# Mutating a minibinder against a Bacteroidales thiamine phosphate synthase

The binder covered a surface of thiamine phosphate synthase from Bacteroidales made up of a long loop, some strand residues and a neighbouring helix. The starting design was a helical minibinder of 65 residues. All structures and outcomes here were computed rather than measured, so any effect on binding is only a prediction.

Target sequence: MWRLIGITLPEHDNVQAEKERIISLLDSGYITYFHVRKPGFSYERMRQWLSLFGEEYRARMSLHDHHELAKTMNVGGIHLNERNKFPPLDANGLRLSCSCHSIHQIEEEKKGMDYLFLSPVFDSISKKGYRAGFTKEELMEASRKGIIDGKVVALSGVSEDRFEELKAVGFTSAALLGSLWN

Starting binder: MATQAQFEAAGLTPEEQRRYTEAYRAKQRFYGRQLIAEHGPDAMPELIELFGDPDDLAAFLEELR

Co-folded model of the target and the binder:
């Protein structure tokens, strides 16, 4: 099944509009999981932001920061990154994900993750869609080898007009950021 | 890295322990390679901190040969 993951803007001017957008996308089933990526938020600001959502929505979210809030506020997952590199011991029951920037990294990290972002897949600089170390041929080969499988989520430069191209390469999932927040 | 005692205190099943360990060690290897790429021979203090356990660090360095 084609699975879409949403990513928040790091800041949003209108918290009510942001909330309504997230809820709408989750309720419609268009977005399966929503990644909360707000690197400038303090612990208390993140706690307050999360409290705007019912538990049923937080269960479908993944935190990029302040991972300790996942257990205390019943947030469904965590995402490992440069600021938060390692899984906490109390991560049982949580979805685990991370960002990868090479096929080799996917191979090395996939076994420990529920899913992984592979980026950049598309880049406005290239204008041809595949850039930064990923030719179409490299992606198709990785898919034929089973390295790109149901755990691997295409990220960067993804919009609806690219979905069929991604599926043809072998992706079953993509993450959306800019196209969700126009 | 968690010890067996820490795994037991956290209540992780053997499968959850294996998953945690797999994810943790993959990240140690990734960041260890990054440190070496950035600092070369000068990476050793940070590598010691990253791995903590001398046997884990030695195994990592052997993989790079």
């Amino acid at each position: 099944m084609w699975r879409l993951i949403g990513i928040t803007l790091p800041e949003h001017d209108n918290v009510q509009a942001e909330k309504e957008r997230i809820i709408s996308l989750l309720d419609s089933g268009y977005i399966t999981y929503f990644h909360v990526r707000k690197p400038g938020f303090s612990y208390e600001r993140m706690r307050q932001w999360l409290s705007l959502f019912g538990e049923e929505y937080r269960a479908r979210m993944s935190l990029h920061d302040h991972h300790e809030l996942a257990k205390t506020m019943n947030v469904g997952g965590i995402h490992l990154n440069e600021r938060n590199k390692f899984p906490p011991l109390d991560a049982n029951g949580l979805r685990l994900s991370c960002s990868c920037h090479s096929i080799h990294q996917i191979e090395e990290e996939k076994k420990g993750m529920d899913y992984l972002f592979l980026s950049p897949v598309f880049d406005s600089i290239s204008k041809k869609g595949y850039r930064a170390g990923f030719t179409k041929e490299e992606l198709m080969e990785a898919s034929r080898k089973g390295i790109i499988d149901g755990k691997v989520v295409a990220l960067s430069g993804v919009s609806e007009d690219r979905f069929e191209e991604l599926k043809a390469v072998g992706f079953t999932s993509a993450a959306l950021l800019g196209s969700l927040w126009n | 890295m968690a010890t067996q005692a820490q795994f037991e205190a956290a209540g992780l099943t053997p499968e959850e322990q294996r998953r945690y360990t797999e994810a943790y060690r993959a990240k140690q290897r990734f960041y260890g390679r990054q440190l070496i790429a950035e600092h070369g021979p000068d990476a050793m203090p940070e590598l010691i901190e990253l791995f903590g356990d001398p046997d884990d660090l030695a195994a990592f360095l052997e993989e790079l040969r």

The target's loop presented a hydrophobic stretch, F86, P87, P88 and L89, between polar residues such as E82, K85 and N92. The strand residues L96 and C98 lay nearby, and the helix contributed Q105, E108, E109, K111 and G112. Most of the binder's contacts came from its second helix. Each variant was compared with the parent sequence, meaning the best design up to that point.

## 1. Q34K+H39F

Q34K+H39F ranked far lower than the starting design. Both positions lay in the binder's second helix, where Q34 had only grazed target E82 and H39 had made no lasting contact. The variant could not be placed reliably on the target, a result that such sparse contacts did not explain.

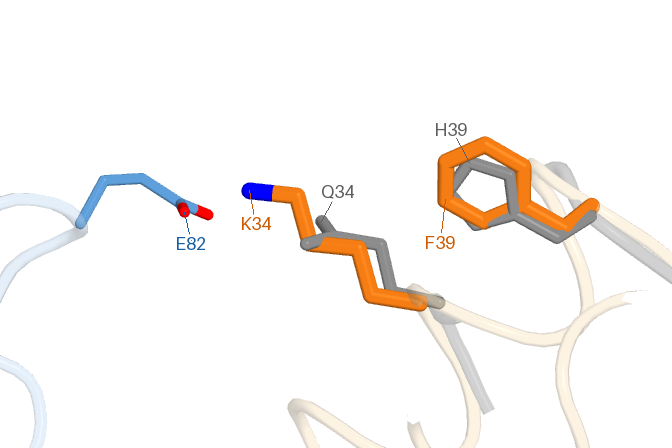
Q34K+H39F near target E82, with the variant laid onto the parent's pose; close-ups show old side chains in gray, new ones in orange and target residues in blue. Dashes in these pictures mark polar contacts in a single prediction; the text goes by what most predictions agree on, which may be fewer bonds.

## 2. Y31F

With Y31F, the design ranked lower. Binder Y31, in the second helix, had rested against target E82 and K85, whereas phenylalanine kept no stable contact. The pose shifted, and binder E22 lost touch with target K111 and G112. Since only a hydroxyl was removed, this charged part of the loop seemed to prefer a ring with a polar tip.

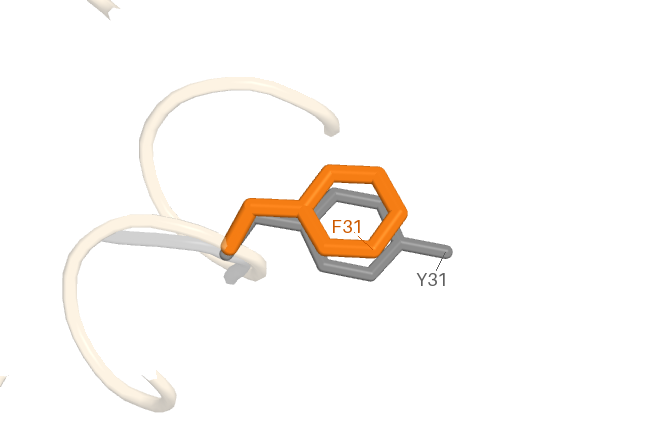
Y31F, with the old binder laid onto the new pose and no target residue close enough to draw.

## 3. Y31P

Proline at the same position, Y31P, ranked far lower. No dependable pose was found. The mutation removed the ring that had met target E82 and K85, and because proline lacks a backbone NH, it may also have distorted the binder's main contact helix.

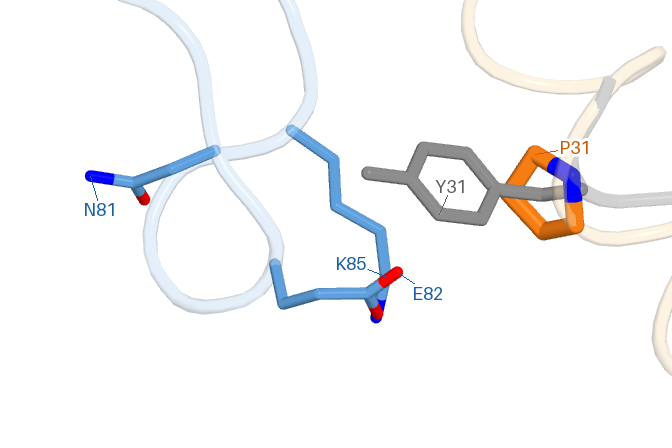
Y31P beside target N81, E82 and K85, with the variant laid onto the parent's pose.

## 4. A23G

A23G ranked lower than the parent sequence. The methyl group of binder A23, in the second helix, had fitted against target G112; glycine only brushed P87. Binder R19 also lost its hydrogen bond to the target's L94 backbone, and E22 left G112. The methyl probably filled a small space and helped seat the helix.

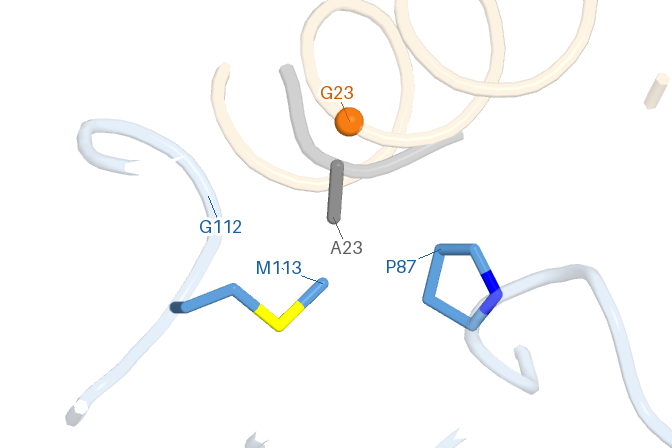
A23G with target P87, G112 and M113.

## 5. A26G+F30H

The A26G+F30H variant ranked higher and became the parent sequence. Both positions faced the target helix. Binder A26 had lain against E109, while glycine only skimmed E108 and E109. Histidine kept the contact that F30 had made with target Q105 and added a hydrogen bond to it. Elsewhere, binder R33 reached target H104 and E22 lost G112. A polar ring plausibly suited the glutamine amide, but neither mutation was tested alone.

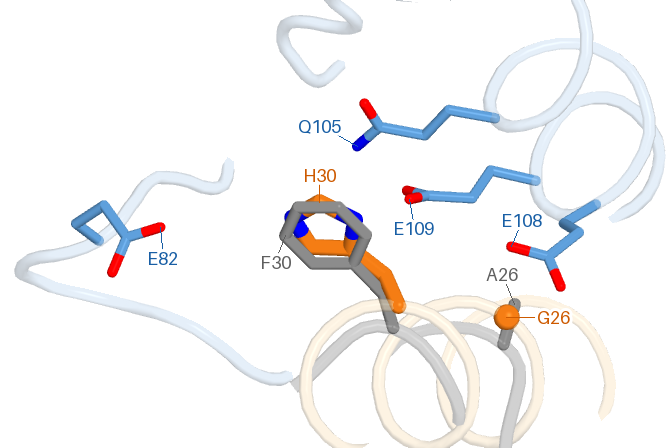
A26G+F30H with target E82, Q105, E108 and E109.

## 6. E16I

E16I ranked far lower, and the parent sequence was kept. Binder E16, early in the second helix, had touched target N92; with isoleucine, the binder's placement became uncertain. A hydrophobic, β-branched side chain may have been a poor neighbour for asparagine, though one lost contact hardly accounted for so large a drop.

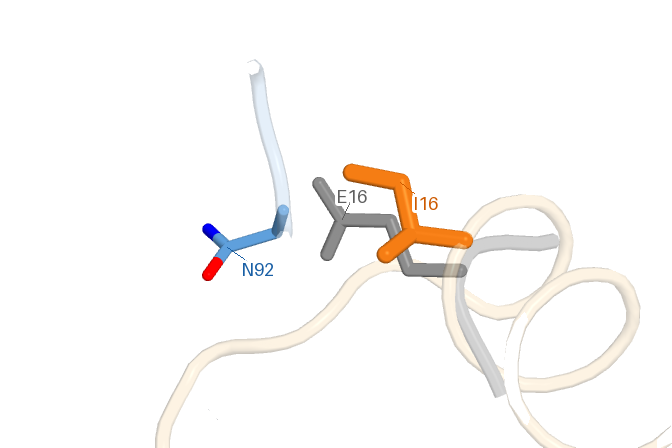
E16I beside target N92, with the variant laid onto the parent's pose.

## 7. Y24F+K27I

Together, Y24F+K27I ranked far lower. In the middle of the second helix, binder Y24 had covered target F86 and P87, and phenylalanine retained only F86. Binder K27 had stretched along L80, F86 and C98 to form a salt bridge with E109. Isoleucine touched K85, F86 and M113 but had no charge to offer.

A new hydrogen bond from binder Y20 to the target's P87 backbone did not compensate. The missing salt bridge was a likely cost, although Y24F may have contributed.

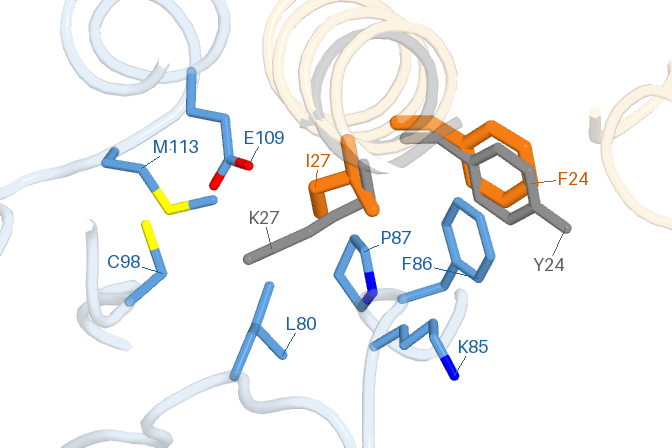
Y24F+K27I among target L80, K85, F86, P87, C98, E109 and M113.

## 8. E22A+Q28F

E22A+Q28F ranked below the parent sequence. Both second-helix positions kept their partners: alanine touched target K111 as E22 had, and phenylalanine touched F86 as Q28 had. Binder Y31 even gained a contact with F86, so the contacts gave no clear reason for the decline.

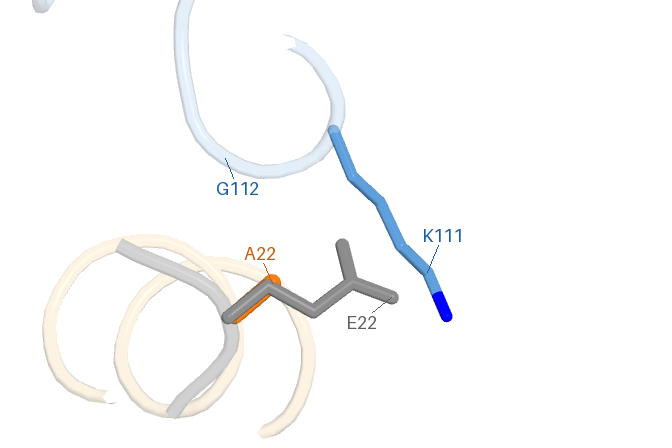
The E22A mutation of this variant, with target K111 and G112.

## 9. R19W+E22A

Paired as R19W+E22A, the mutations ranked lower. Binder R19, in the second helix, had hydrogen-bonded to the backbone of target A91 and L94, leaned on L96 and formed a salt bridge with D114. Tryptophan replaced all of this with a contact to G112. A22 still touched target K111, while binder Y31 lost E82. The loss of arginine's polar network seemed the likelier cause.

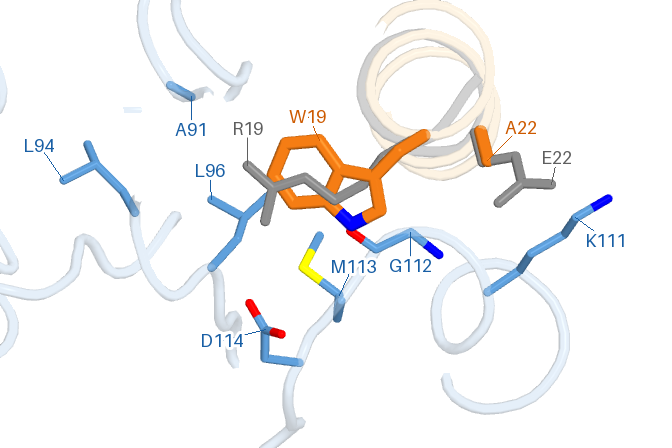
R19W+E22A with target A91, L94, L96, K111, G112, M113 and D114.

## 10. A23R+K27R

The double arginine variant A23R+K27R ranked lower. Where binder A23 had touched only target G112, arginine also reached P87 and L96 and hydrogen-bonded to the G112 backbone. R27 kept lysine's contacts with L80 and F86 and its salt bridge to E109, lost C98, and bonded to the K85 backbone.

Binder E16, Y20 and E22 gained polar links to target N92, P87 and K111, respectively. However, binder R19 lost its hold on A91, L94 and L96. The bulky R23 may have displaced it, trading a valuable anchor for less useful contacts.

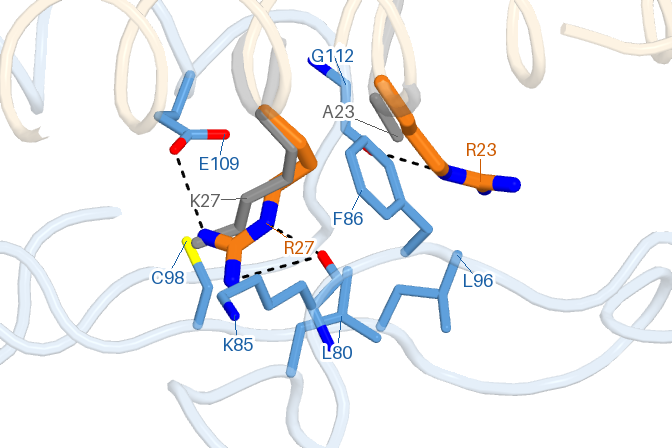
A23R+K27R with target L80, K85, F86, L96, C98, E109 and G112.

## 11. A2G+L12F

A2G+L12F fell far lower in the ranking. Both positions sat in binder loops, with A2 against target L89 and L12 just reaching it. The variant had no trustworthy pose. Removing a methyl on one side and adding a ring on the other may have spoiled the fit around L89, but the effects could not be separated.

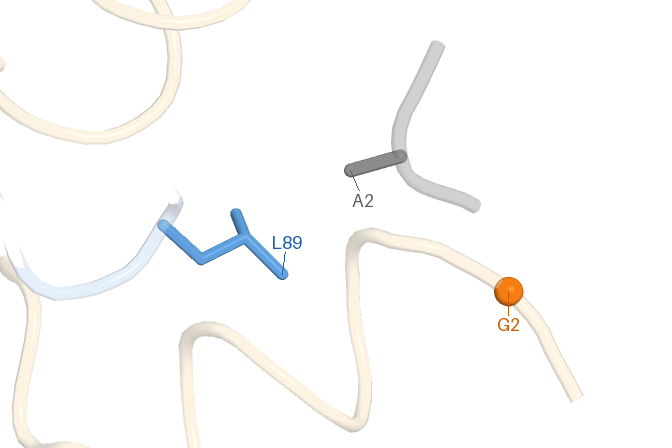
The A2G mutation of this variant near target L89, laid onto the parent's pose.

## 12. Y20L+Q34H

Y20L+Q34H ranked far lower than the parent sequence. Binder Y20, in the second helix, had spanned target P87, P88 and L89, while Q34 had been marginal to E82. No convincing complex was predicted. Aromatic rings stack well against prolines, so leucine may have covered this stretch poorly, although a role for Q34H could not be excluded.

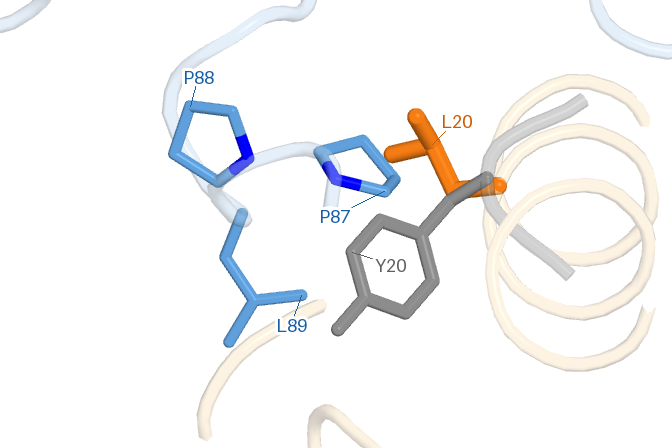
The Y20L mutation of this variant beside target P87, P88 and L89, laid onto the parent's pose.

## 13. Q6R+Y31F

The combination Q6R+Y31F ranked far lower. Binder Q6, in the first helix, had made only glancing contact with target L89, and Y31 had met E82 and K85. The binder's position was no longer well defined. Y31F alone had already hurt the starting design, and a charge near the hydrophobic L89 may have added to the penalty.

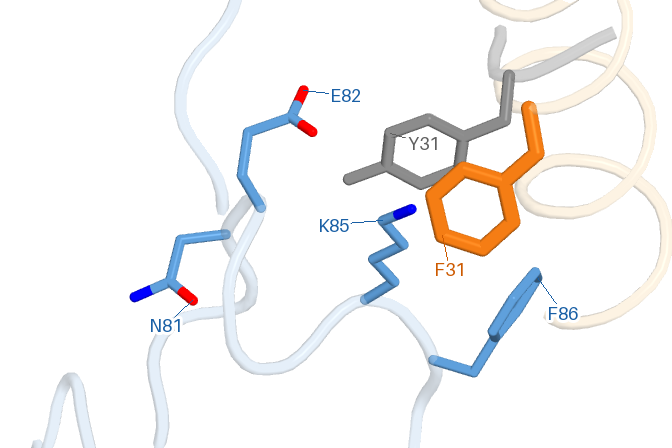
The Y31F mutation of this variant with target N81, E82, K85 and F86, laid onto the parent's pose.

## 14. R19D+Y20Q

With R19D+Y20Q, the design ranked far lower. No reliable pose remained. Aspartate put a short, negative side chain where binder R19 had paired with target D114 and bonded to the loop backbone. Glutamine removed the ring that had covered target P87 through L89. Either change could plausibly have undermined the interface.

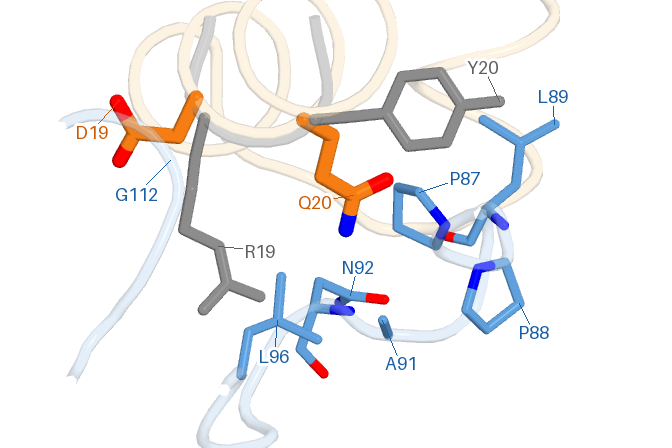
R19D+Y20Q with target P87, P88, L89, A91, N92, L96 and G112, laid onto the parent's pose.

## 15. E22W+R29Q

E22W+R29Q ranked far lower. In the second helix, binder E22 had touched target K111, and R29 had grazed E108. The binder adopted a different pose, with W22 against target P39, outside the original site, and Q29 without a lasting partner. Tryptophan may have been too large for the original position, though R29Q also removed a positive charge near a glutamate.

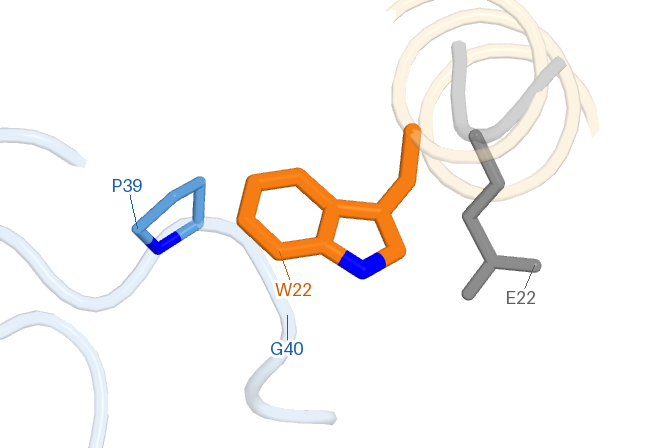
The E22W mutation of this variant near target P39 and G40, with the old binder laid onto the new pose.

## 16. E22A

On its own, E22A ranked higher and was carried forward. Alanine kept the contact with target K111, and binder R33 gained close contact with E108. The parent's glutamate had formed no salt bridge with K111, so a small, helix-favoring residue may have fitted better at little cost. Because variants 8 and 9 came from the same parent, this result pointed to Q28F and R19W as the harmful mutations in those pairs.

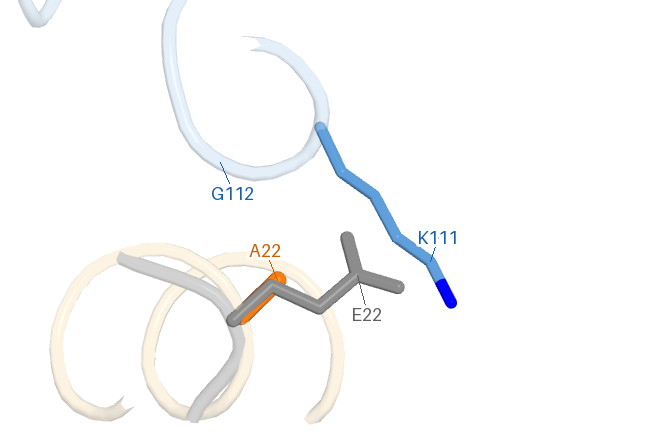
E22A with target K111 and G112.

## 17. F7M+K27R

F7M+K27R ranked higher, giving a new parent sequence. In the first helix, methionine touched target L89 more lightly than F7 had, while binder A10 moved into contact with it. R27 preserved the L80 and F86 contacts and the E109 salt bridge, gave up C98, and added a hydrogen bond to the K85 backbone. Binder Y31 also bonded to the target's N81 backbone.

Arginine's broad charged group could evidently link the target's loop and helix. This cast suspicion on A23R in variant 10, but K27R was never isolated and could not take sole credit here.

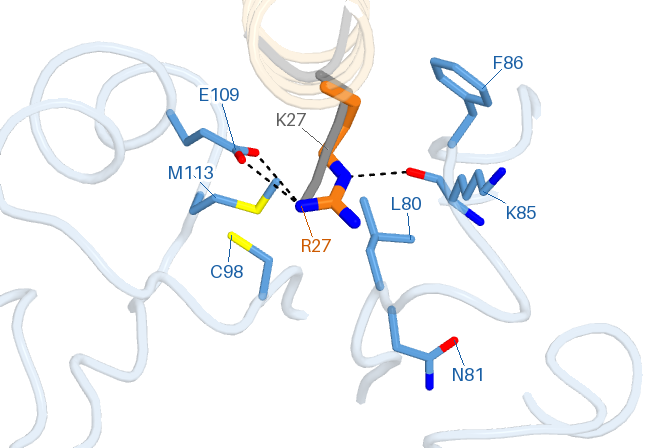
The K27R mutation of this variant with target L80, N81, K85, F86, C98, E109 and M113.

## 18. T21V+Q28L

T21V+Q28L ranked about level with the parent sequence, which was retained. Neither threonine nor valine at binder position 21, in the second helix, held a contact with the target. Leucine met target F86 just as Q28 had, so the added hydrophobicity brought no evident benefit.

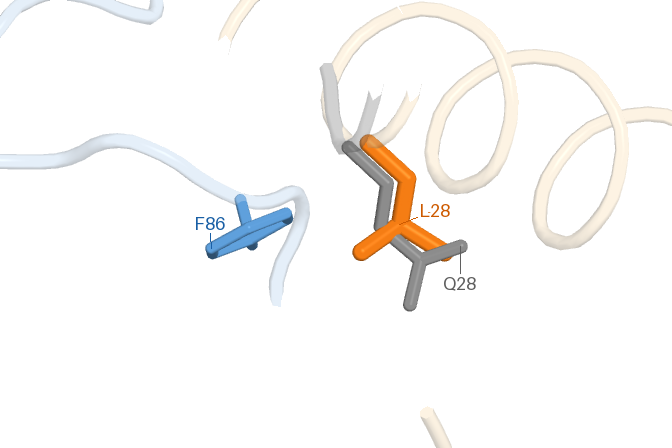
The Q28L mutation of this variant beside target F86.

## The final design

The best design was variant 17, carrying F7M+E22A+A26G+K27R+F30H. It ranked far higher than the starting design, and its interface was predicted with confidence.

Final binder: MATQAQMEAAGLTPEEQRRYTAAYRGRQRHYGRQLIAEHGPDAMPELIELFGDPDDLAAFLEELR

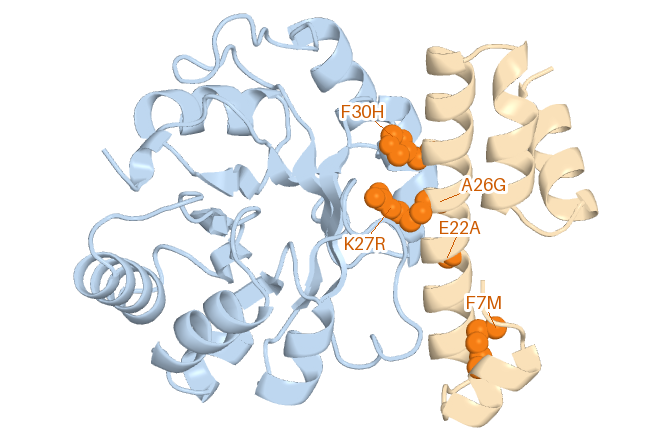
The final complex, with the target in pale blue, the binder in pale orange and side chains that differ from the start as orange spheres.

## What this target wants from a binder

The predictions favored a helix held by long, positive side chains at binder positions 19 and 27. R19 paired with target D114 and bonded to the A91 and L94 backbone, while R27 linked E109 to the K85 backbone. Tyrosines at 20 and 24 covered the hydrophobic stretch from F86 to L89, although neither was mutated alone. Binder A2, A10 and L12 enclosed target L89.

Toward the polar end of the site, the favored design had Y31 by target N81, E82 and K85, H30 bonded to Q105, and R33 engaging H104 and E108. Alanine suited positions 22 and 23, opposite K111 and G112. Glutamate fared better than isoleucine at 16, and position 28 accepted glutamine or leucine more readily than phenylalanine.

The predictions argued against removing the positive charge at 19 or 27, putting phenylalanine or proline at 31, or using glycine at 23. Variants with tryptophan at 22 or arginine at 23 also ranked lower, though each carried a second mutation. One possible repulsion remained untested, between binder E63 and target E108.